# Changing an antibody Fv against an immunity 63 family protein

Target, an immunity 63 family protein from Lactiplantibacillus: MYSERGTENTHNVTDNLFEITYWVISSITDTLAIAYMRAHISSNQTQRKVIFDQKLRLLSMVGENYKKAGEIEISEGLKTAPL

Starting Fv, with heavy (HC) and light (LC) chains each numbered sequentially: VH: QVQLQESGPGLVKPSETLSLTCTVSGGSGTRGVIYWGWIRQPPGKGLEWIGSIWFLGRTDYNPSLKSRVTISVDTSKNQFSLKMNSMTAADTAVYYCARKIFDLFASGSGYGLNFVDYWGQGTLVTVSS VL: QSALTQPPSVSGAPGQRVAISCTGSSAITENGFNVHWYQQLPRTAPKLLIYGNTLRPSGVPDRFSGSQSGTSASLVITGLQPEDEADYFCQSLELKDFALVFGTGTKVTVL

Computed backbone of the complex, before any changes:
Amino acid sequence: MYSERGTENTHNVTDNLFEITYWVISSITDTLAIAYMRAHISSNQTQRKVIFDQKLRLLSMVGENYKKAGEIEISEGLKTAPL
Amino acid sequence: QVQLQESGPGLVKPSETLSLTCTVSGGSGTRGVIYWGWIRQPPGKGLEWIGSIWFLGRTDYNPSLKSRVTISVDTSKNQFSLKMNSMTAADTAVYYCARKIFDLFASGSGYGLNFVDYWGQGTLVTVSS
Amino acid sequence: QSALTQPPSVSGAPGQRVAISCTGSSAITENGFNVHWYQQLPRTAPKLLIYGNTLRPSGVPDRFSGSQSGTSASLVITGLQPEDEADYFCQSLELKDFALVFGTGTKVTVL
């Protein structure tokens, strides 16, 4: 039956929820980390490194799975825009 | 595709308050942090950034205008607004709403990229008695 | 004065190459200098042309190119066409105030 083939299992719903939640949390932690960097501008550090370090600190306060997702996102992004 | 549309009065008397609204329609996610902004252009002149707002309300303003500008957002209506007090003839300009992107990953700079990827069509505001 | 300075005008014949400079003050360039370019056709809103010094959004012809070195950036138009007659603005960020700063603008005239 086409209706049976279209039914998603509970794991698919959970994965979508985490992805949506991570997207929102990542956006918020980006903005907070940018604000942190703006308050800590220093010639001794690249500003993006300050942002990323703070973002990961904030994500770890939400949960270890959020920190790990953040590390993956930052690592992938740095392939196109190295520090 | 994102579309931005300004609305509000085209004529404001000196010393009065300008109030403009931008309605955001269409959509797409993008990489980077989205800010909603206002930019103006006096006739025949260059572009001046007024300020920007993040969807949860954090604002940044042009220091030369900050004392008389308020930007707000209403996410339930997909709108953001500009209020500018104490208007004078020098404030006559085309007013644009805009979407600004802060992209941390597009190039290897010290703080990332901050650019406007979508502009409204603009609305002329004349300050005259 | 302006933190981003452009020549007021440049001109070229159809098919020629024109270049527009954009020079930043220390306040704009000291924490990294990222330049974006906008084309404003007569009586229209600006449109993003180049971002991140060199990147073209989808739909922008490859005859438009950007570069950046030191405290200066450049927009180059090759194969100049009549429809390229417009005002061109560079833009960067003043980081301390998180402020978008636009260049003084350059009118391109096609002869």

All structures and outcomes here are computed rather than measured, and real binding may differ.

## HC R58M, HC K100F and LC L95N

Problem: Would these changes alter predicted binding relative to the starting design, the first reference?

Solution: Yes, the mutant is predicted to bind more strongly and becomes the reference. HC R58 only grazes the target, whereas methionine packs against target A35 and R38, perhaps suiting an arginine neighbour better than another positive charge does. LC 95 trades packing on target I41 for a hydrogen bond to Q47. HC 100 makes no lasting contact either way. The pose also shifts, and no single change can take the credit.

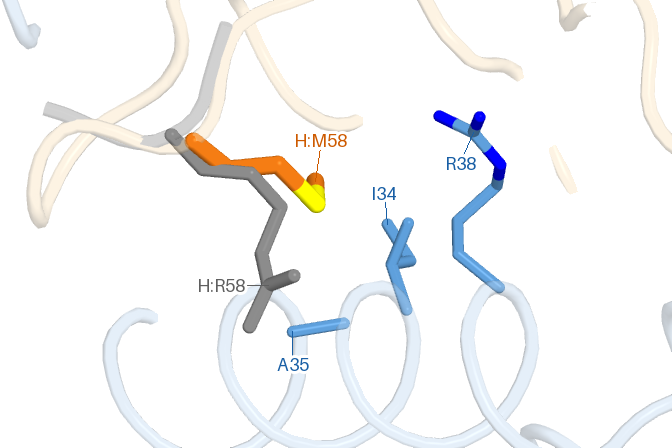
HC R58M near target I34, A35 and R38, with the old binder laid onto the new pose (old side chain gray, new orange, target residues blue). In every panel, a dashed line is a polar contact in that particular model; the description keeps to bonds found in a majority of the models.

## HC G27H, HC W36V and HC G110L

Problem: Plainly, do these changes help or harm predicted binding?

Solution: They harm it, so the reference stays. HC G110 forms backbone hydrogen bonds with target Q47 and R48. Leucine rests on target T46 instead, and HC G112 also loses its bond to Q47. HC 27 and 36 lack steady target contacts, though they could act indirectly.

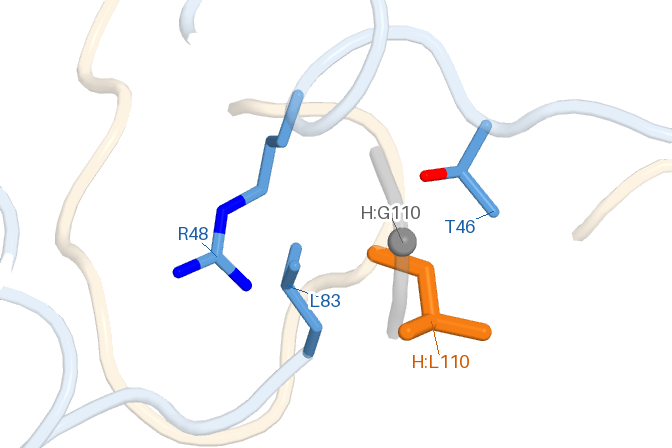
HC G110L with target T46, R48 and L83.

## HC T30V, HC M58E and LC F98W

Problem: How do these changes alter the modelled interaction?

Solution: It is diminished, and the mutant is set aside. HC V30 gains contact with target Y2, and LC W98 reaches target M37 as well as R38. However, glutamate at HC 58 gives up methionine's packing on target A35 and R38 without forming a salt bridge. In the shifted pose, HC S109 and G110 also lose hydrogen bonds.

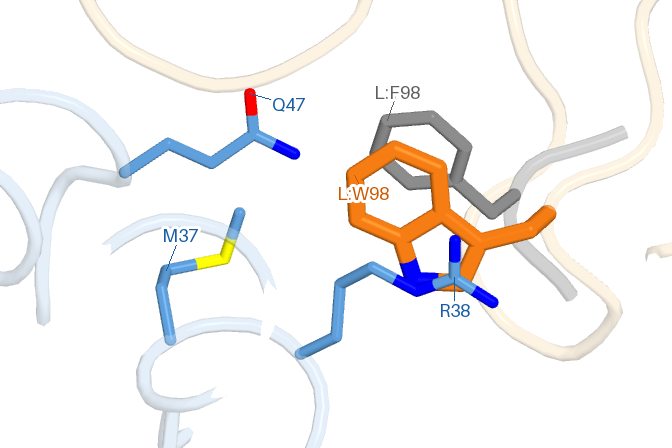
LC F98W with target M37, R38 and Q47.

## HC T30Y, HC L104E and HC G110N

Problem: Is this mutant predicted to be the better binder?

Solution: No, it is predicted to be far worse and is dropped. HC 104 keeps target F52 but loses I51 and its backbone bond to R48, while bringing a negative charge near target D30. HC N110 loses glycine's backbone bonds, and HC Y30 finds no steady partner. The blame cannot be divided among them.

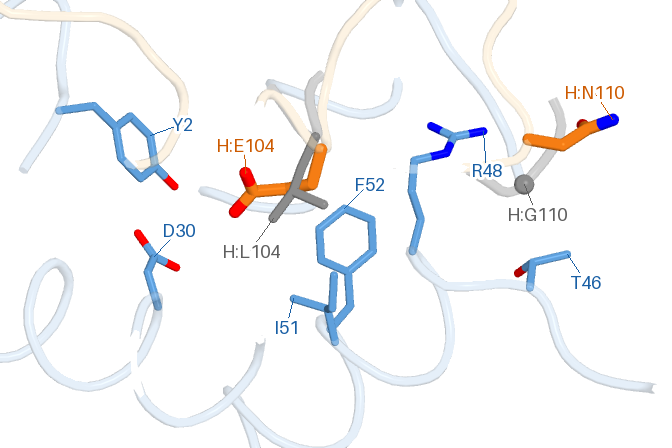
HC L104E and G110N with target D30, T46, R48, I51 and F52.

## HC F105D

Problem: Would this change hurt the binder's predicted grip?

Solution: Yes, binding is expected to weaken, so phenylalanine stays. Its ring lies against target F52, I74 and G77. Aspartate keeps only G77 and adds a salt bridge to target R48, while HC S109 loses its bond to that arginine. The charge pair apparently cannot repay the lost hydrophobic packing.

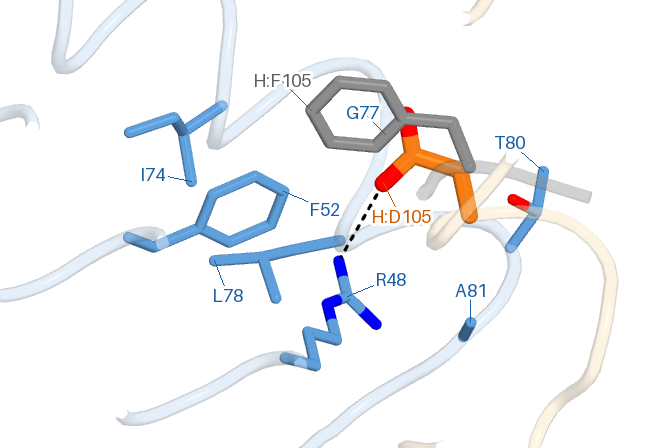
HC F105D with target R48, F52, I74 and G77.

## HC F105V, HC G112H and LC N31S

Problem: Would this mutant be expected to bind differently from the reference?

Solution: Yes, much more weakly in the prediction, and it is discarded. Valine at HC 105 loses all the ring's packing, a likely cause. HC H112 still hydrogen-bonds to target Q47 and now packs against it, while LC 31 stays out of contact. The pose moves, and HC S109 releases target R48.

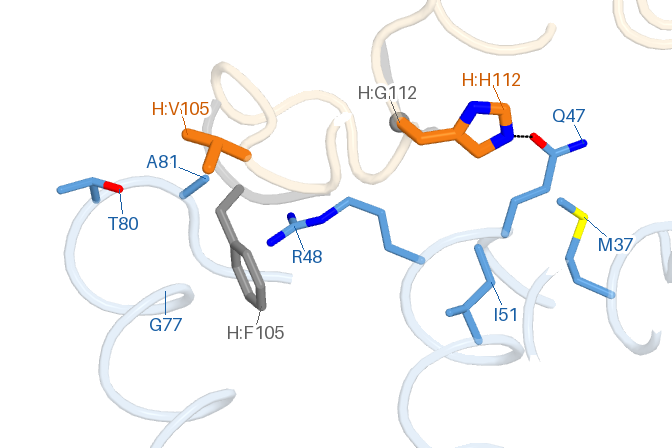
HC F105V and G112H with target Q47, R48, I51 and G77.

## HC F102I

Problem: Does this change help or harm predicted binding?

Solution: It harms it, and the reference stands. HC F102 spans target I34, M37 and I51, but isoleucine reaches only I34. As the pose shifts, HC Y111 picks up M37, yet HC S109 and G110 lose hydrogen bonds. The broad ring seems to bridge this hydrophobic surface better than a branched side chain.

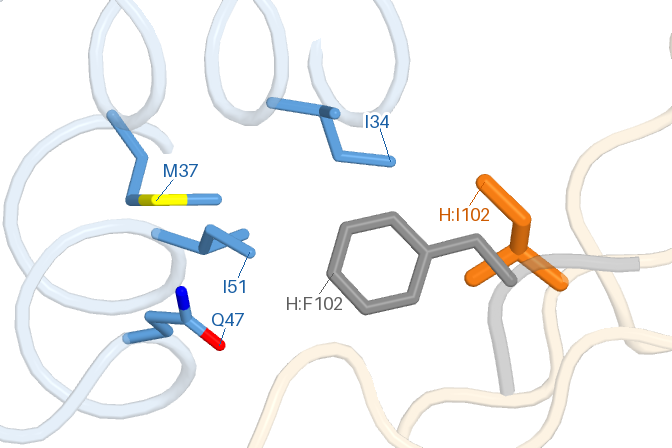
HC F102I with target I34, M37, Q47 and I51.

## HC G110V

Problem: What does this change do to the computed interaction?

Solution: The interaction is diminished, so glycine stays. Valine touches target Q45 but forfeits the backbone bonds to Q47 and R48. Glycine's small size and flexibility probably make it easiest for the two backbones to meet.

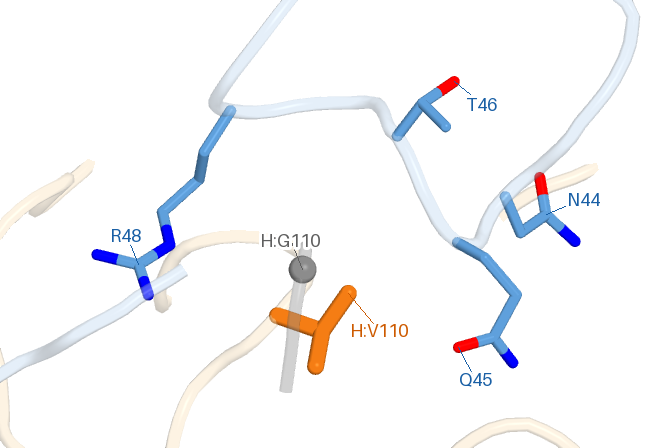
HC G110V with target N44, Q45, T46 and R48.

## HC S109P, LC L55E and LC N95S

Problem: Is this mutant predicted to outperform the reference?

Solution: No, it is predicted worse and is not kept. HC 109 loses its backbone bond to target R48, and HC G110, HC G112 and LC 95 all lose bonds to target Q47. Proline restricts the backbone and lacks an amide hydrogen, so it may distort the loop. LC 55 has no steady contact in either design.

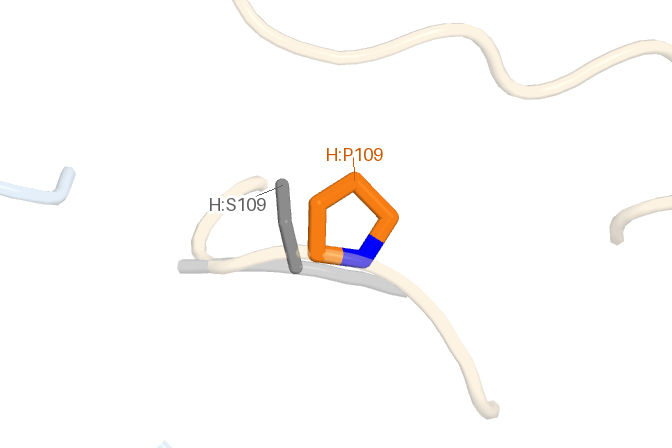
HC S109P, with no target residue close enough to draw.

## LC F98L

Problem: Would this change loosen the modelled grip?

Solution: Yes, predicted binding weakens greatly, and leucine is rejected. It still packs on target R38, although HC M58 no longer does. These modest contact differences do not explain so large a drop.

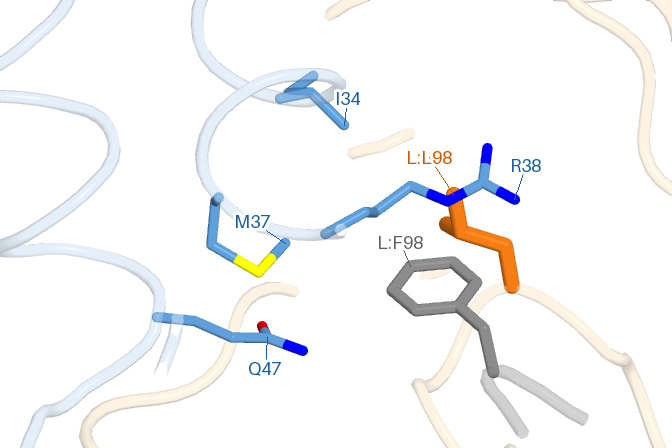
LC F98L with target I34, M37, R38 and Q47.

## LC F98W

Problem: Would this change alone make any difference to predicted binding?

Solution: Yes, binding is predicted to strengthen, giving a new reference. Tryptophan keeps target R38 and adds M37, plausibly because its larger ring covers both long side chains. The pose shifts, with contacts gained and lost elsewhere. The earlier setback involving this change therefore points to its companions, HC T30V, HC M58E or both.

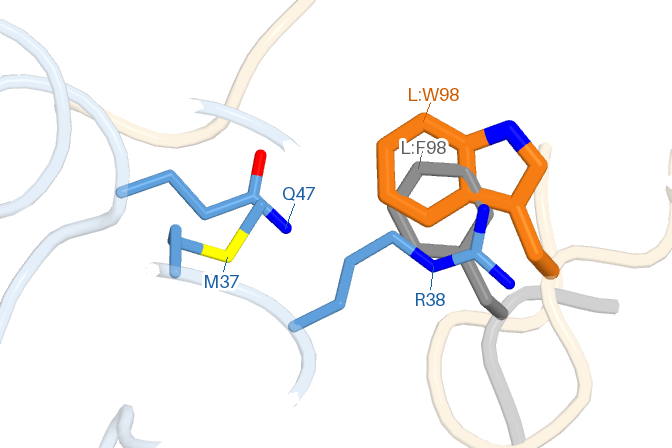
LC F98W with target M37, R38 and Q47.

## HC V33Q, HC L104S and HC G110S

Problem: Are these changes expected to help or harm binding?

Solution: They harm predicted binding severely and are dropped. HC 33 exchanges packing on target D30 for a hydrogen bond to T31. HC S104 keeps target F52 and its bond to R48, but stops packing on Q47, R48 and I51. HC S110 preserves the backbone bonds, so thinner packing in a shifted pose is a likelier explanation.

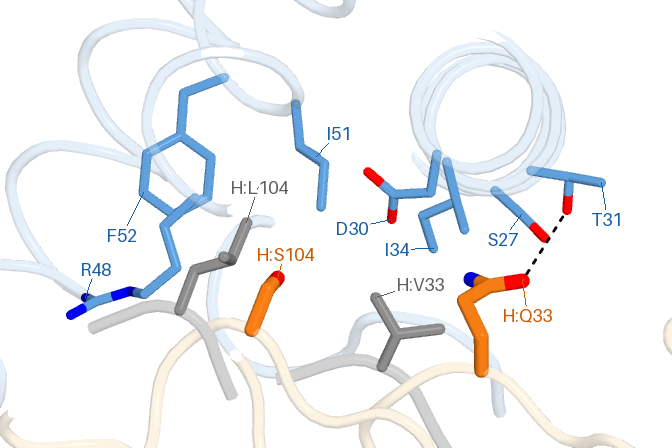
HC L104S and V33Q with target D30, T31, I34, R48, I51 and F52.

## HC F105L

Problem: How does this change affect the predicted interaction?

Solution: It is greatly diminished, and the reference holds. Phenylalanine contacts target F52, I74, G77 and L78, while leucine retains only G77. The pose moves and neighbouring HC L104 loses packing too. Hydrophobicity alone seems insufficient here without a ring's shape and reach.

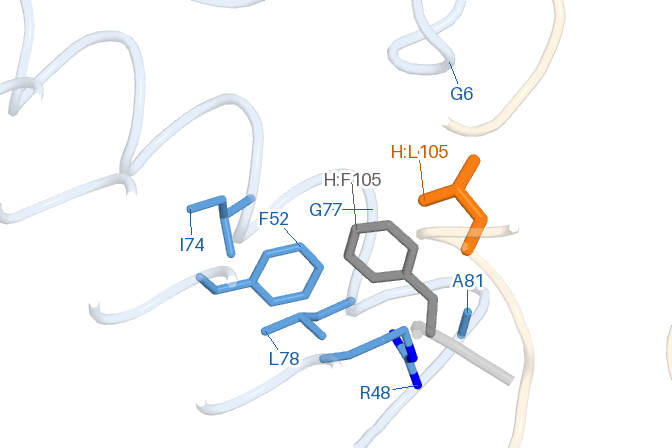
HC F105L with target F52, I74, G77 and L78.

## HC R31Q, LC Y51R and LC S58G

Problem: Is this mutant predicted to bind better?

Solution: No, it is predicted comparable, and the reference is retained. HC 31 loses its bond to the backbone of target T80, LC 51 loses a marginal touch on target P82, and LC 58 has no steady contact. Backbone bonds to target R48 move from HC S107 to HC A106 and G108, so gains may offset losses.

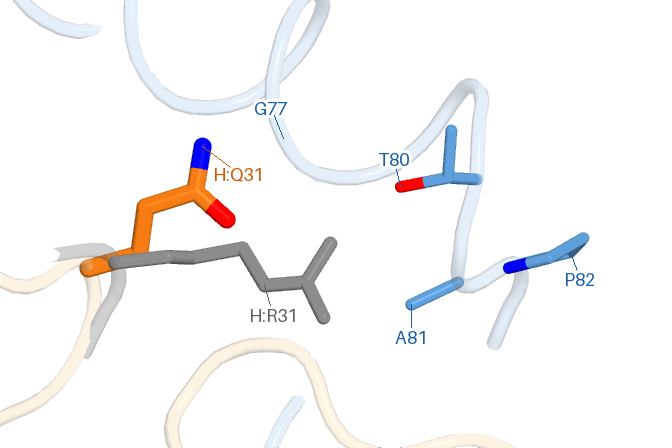
HC R31Q with target G77, T80, A81 and P82.

## HC L56V, HC L104E and HC F105Y

Problem: Would these changes hurt the predicted grip?

Solution: No, they are predicted to improve it, and this mutant becomes the reference. HC Y105 keeps all the ring's packing and adds a backbone hydrogen bond to target R48. HC V56 preserves contact with target I28 and T31. HC E104 again packs only on target F52 and sits near the like-charged D30, so it may be tolerated rather than useful. In the shifted pose, HC R31 gains a bond to target T80, while HC S107 and G110 lose theirs to R48 and LC N95 its bond to Q47. No change is isolated as the cause.

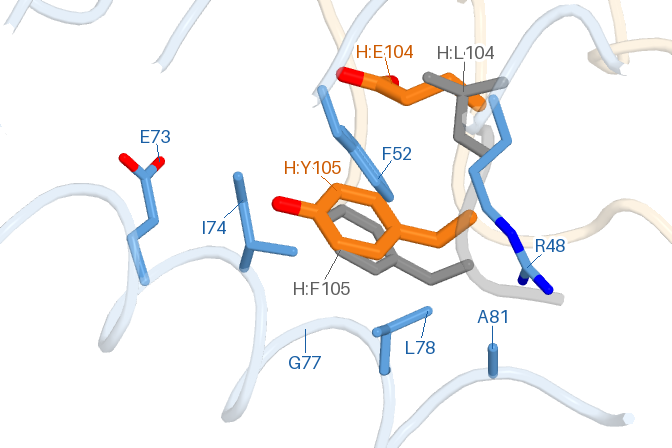
HC F105Y and L104E with target R48, F52, I74, G77 and L78.

## HC Y105L, HC G110A and HC G112V

Problem: Would this mutant differ from the reference in predicted binding?

Solution: Yes, it is predicted to bind far more weakly and is discarded. HC L105 loses target I74 and L78, and HC A110 trades its backbone bond to target Q47 for contact with T46. HC V112 keeps its bond to Q47, but HC R31 releases target T80. The result echoes the single changes at HC 105 and 110.

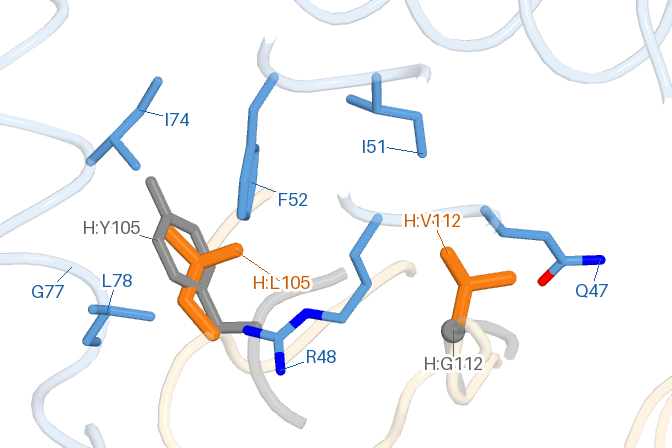
HC Y105L and G112V with target Q47, R48, F52, I74 and L78.

## The resulting design

The best design carries HC L56V, R58M, K100F, L104E and F105Y with LC L95N and F98W. It is predicted to bind far better than the start.

Its sequence: VH: QVQLQESGPGLVKPSETLSLTCTVSGGSGTRGVIYWGWIRQPPGKGLEWIGSIWFVGMTDYNPSLKSRVTISVDTSKNQFSLKMNSMTAADTAVYYCARFIFDEYASGSGYGLNFVDYWGQGTLVTVSS VL: QSALTQPPSVSGAPGQRVAISCTGSSAITENGFNVHWYQQLPRTAPKLLIYGNTLRPSGVPDRFSGSQSGTSASLVITGLQPEDEADYFCQSLENKDWALVFGTGTKVTVL

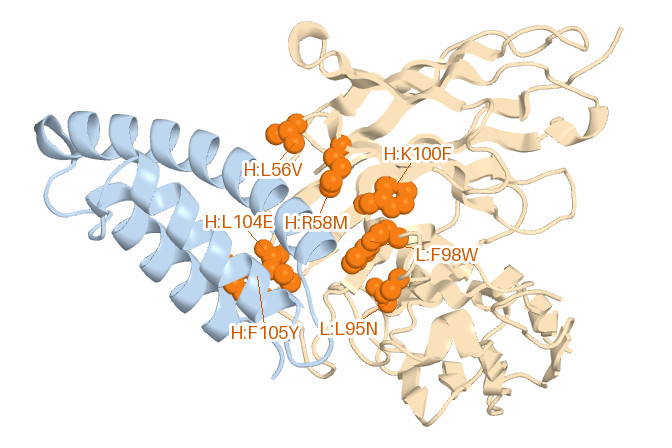
The final complex, with the target pale blue, the binder pale orange and side chains that differ from the start as orange spheres.

## What this target wants

The predictions favor aromatic side chains at three positions: tyrosine or phenylalanine at HC 105 against target F52, I74, G77 and L78; phenylalanine at HC 102 across target I34 and I51; and tryptophan at LC 98 over target M37 and R38. They also favor glycine at HC 110, where the loop's backbone meets target Q47. Methionine at HC 58, beside target A35, has weaker support because it is never tested alone.

The changes to avoid are smaller aliphatic replacements for those rings, a salt bridge bought at the cost of ring packing, and added bulk at HC 110 or, less certainly, proline beside it.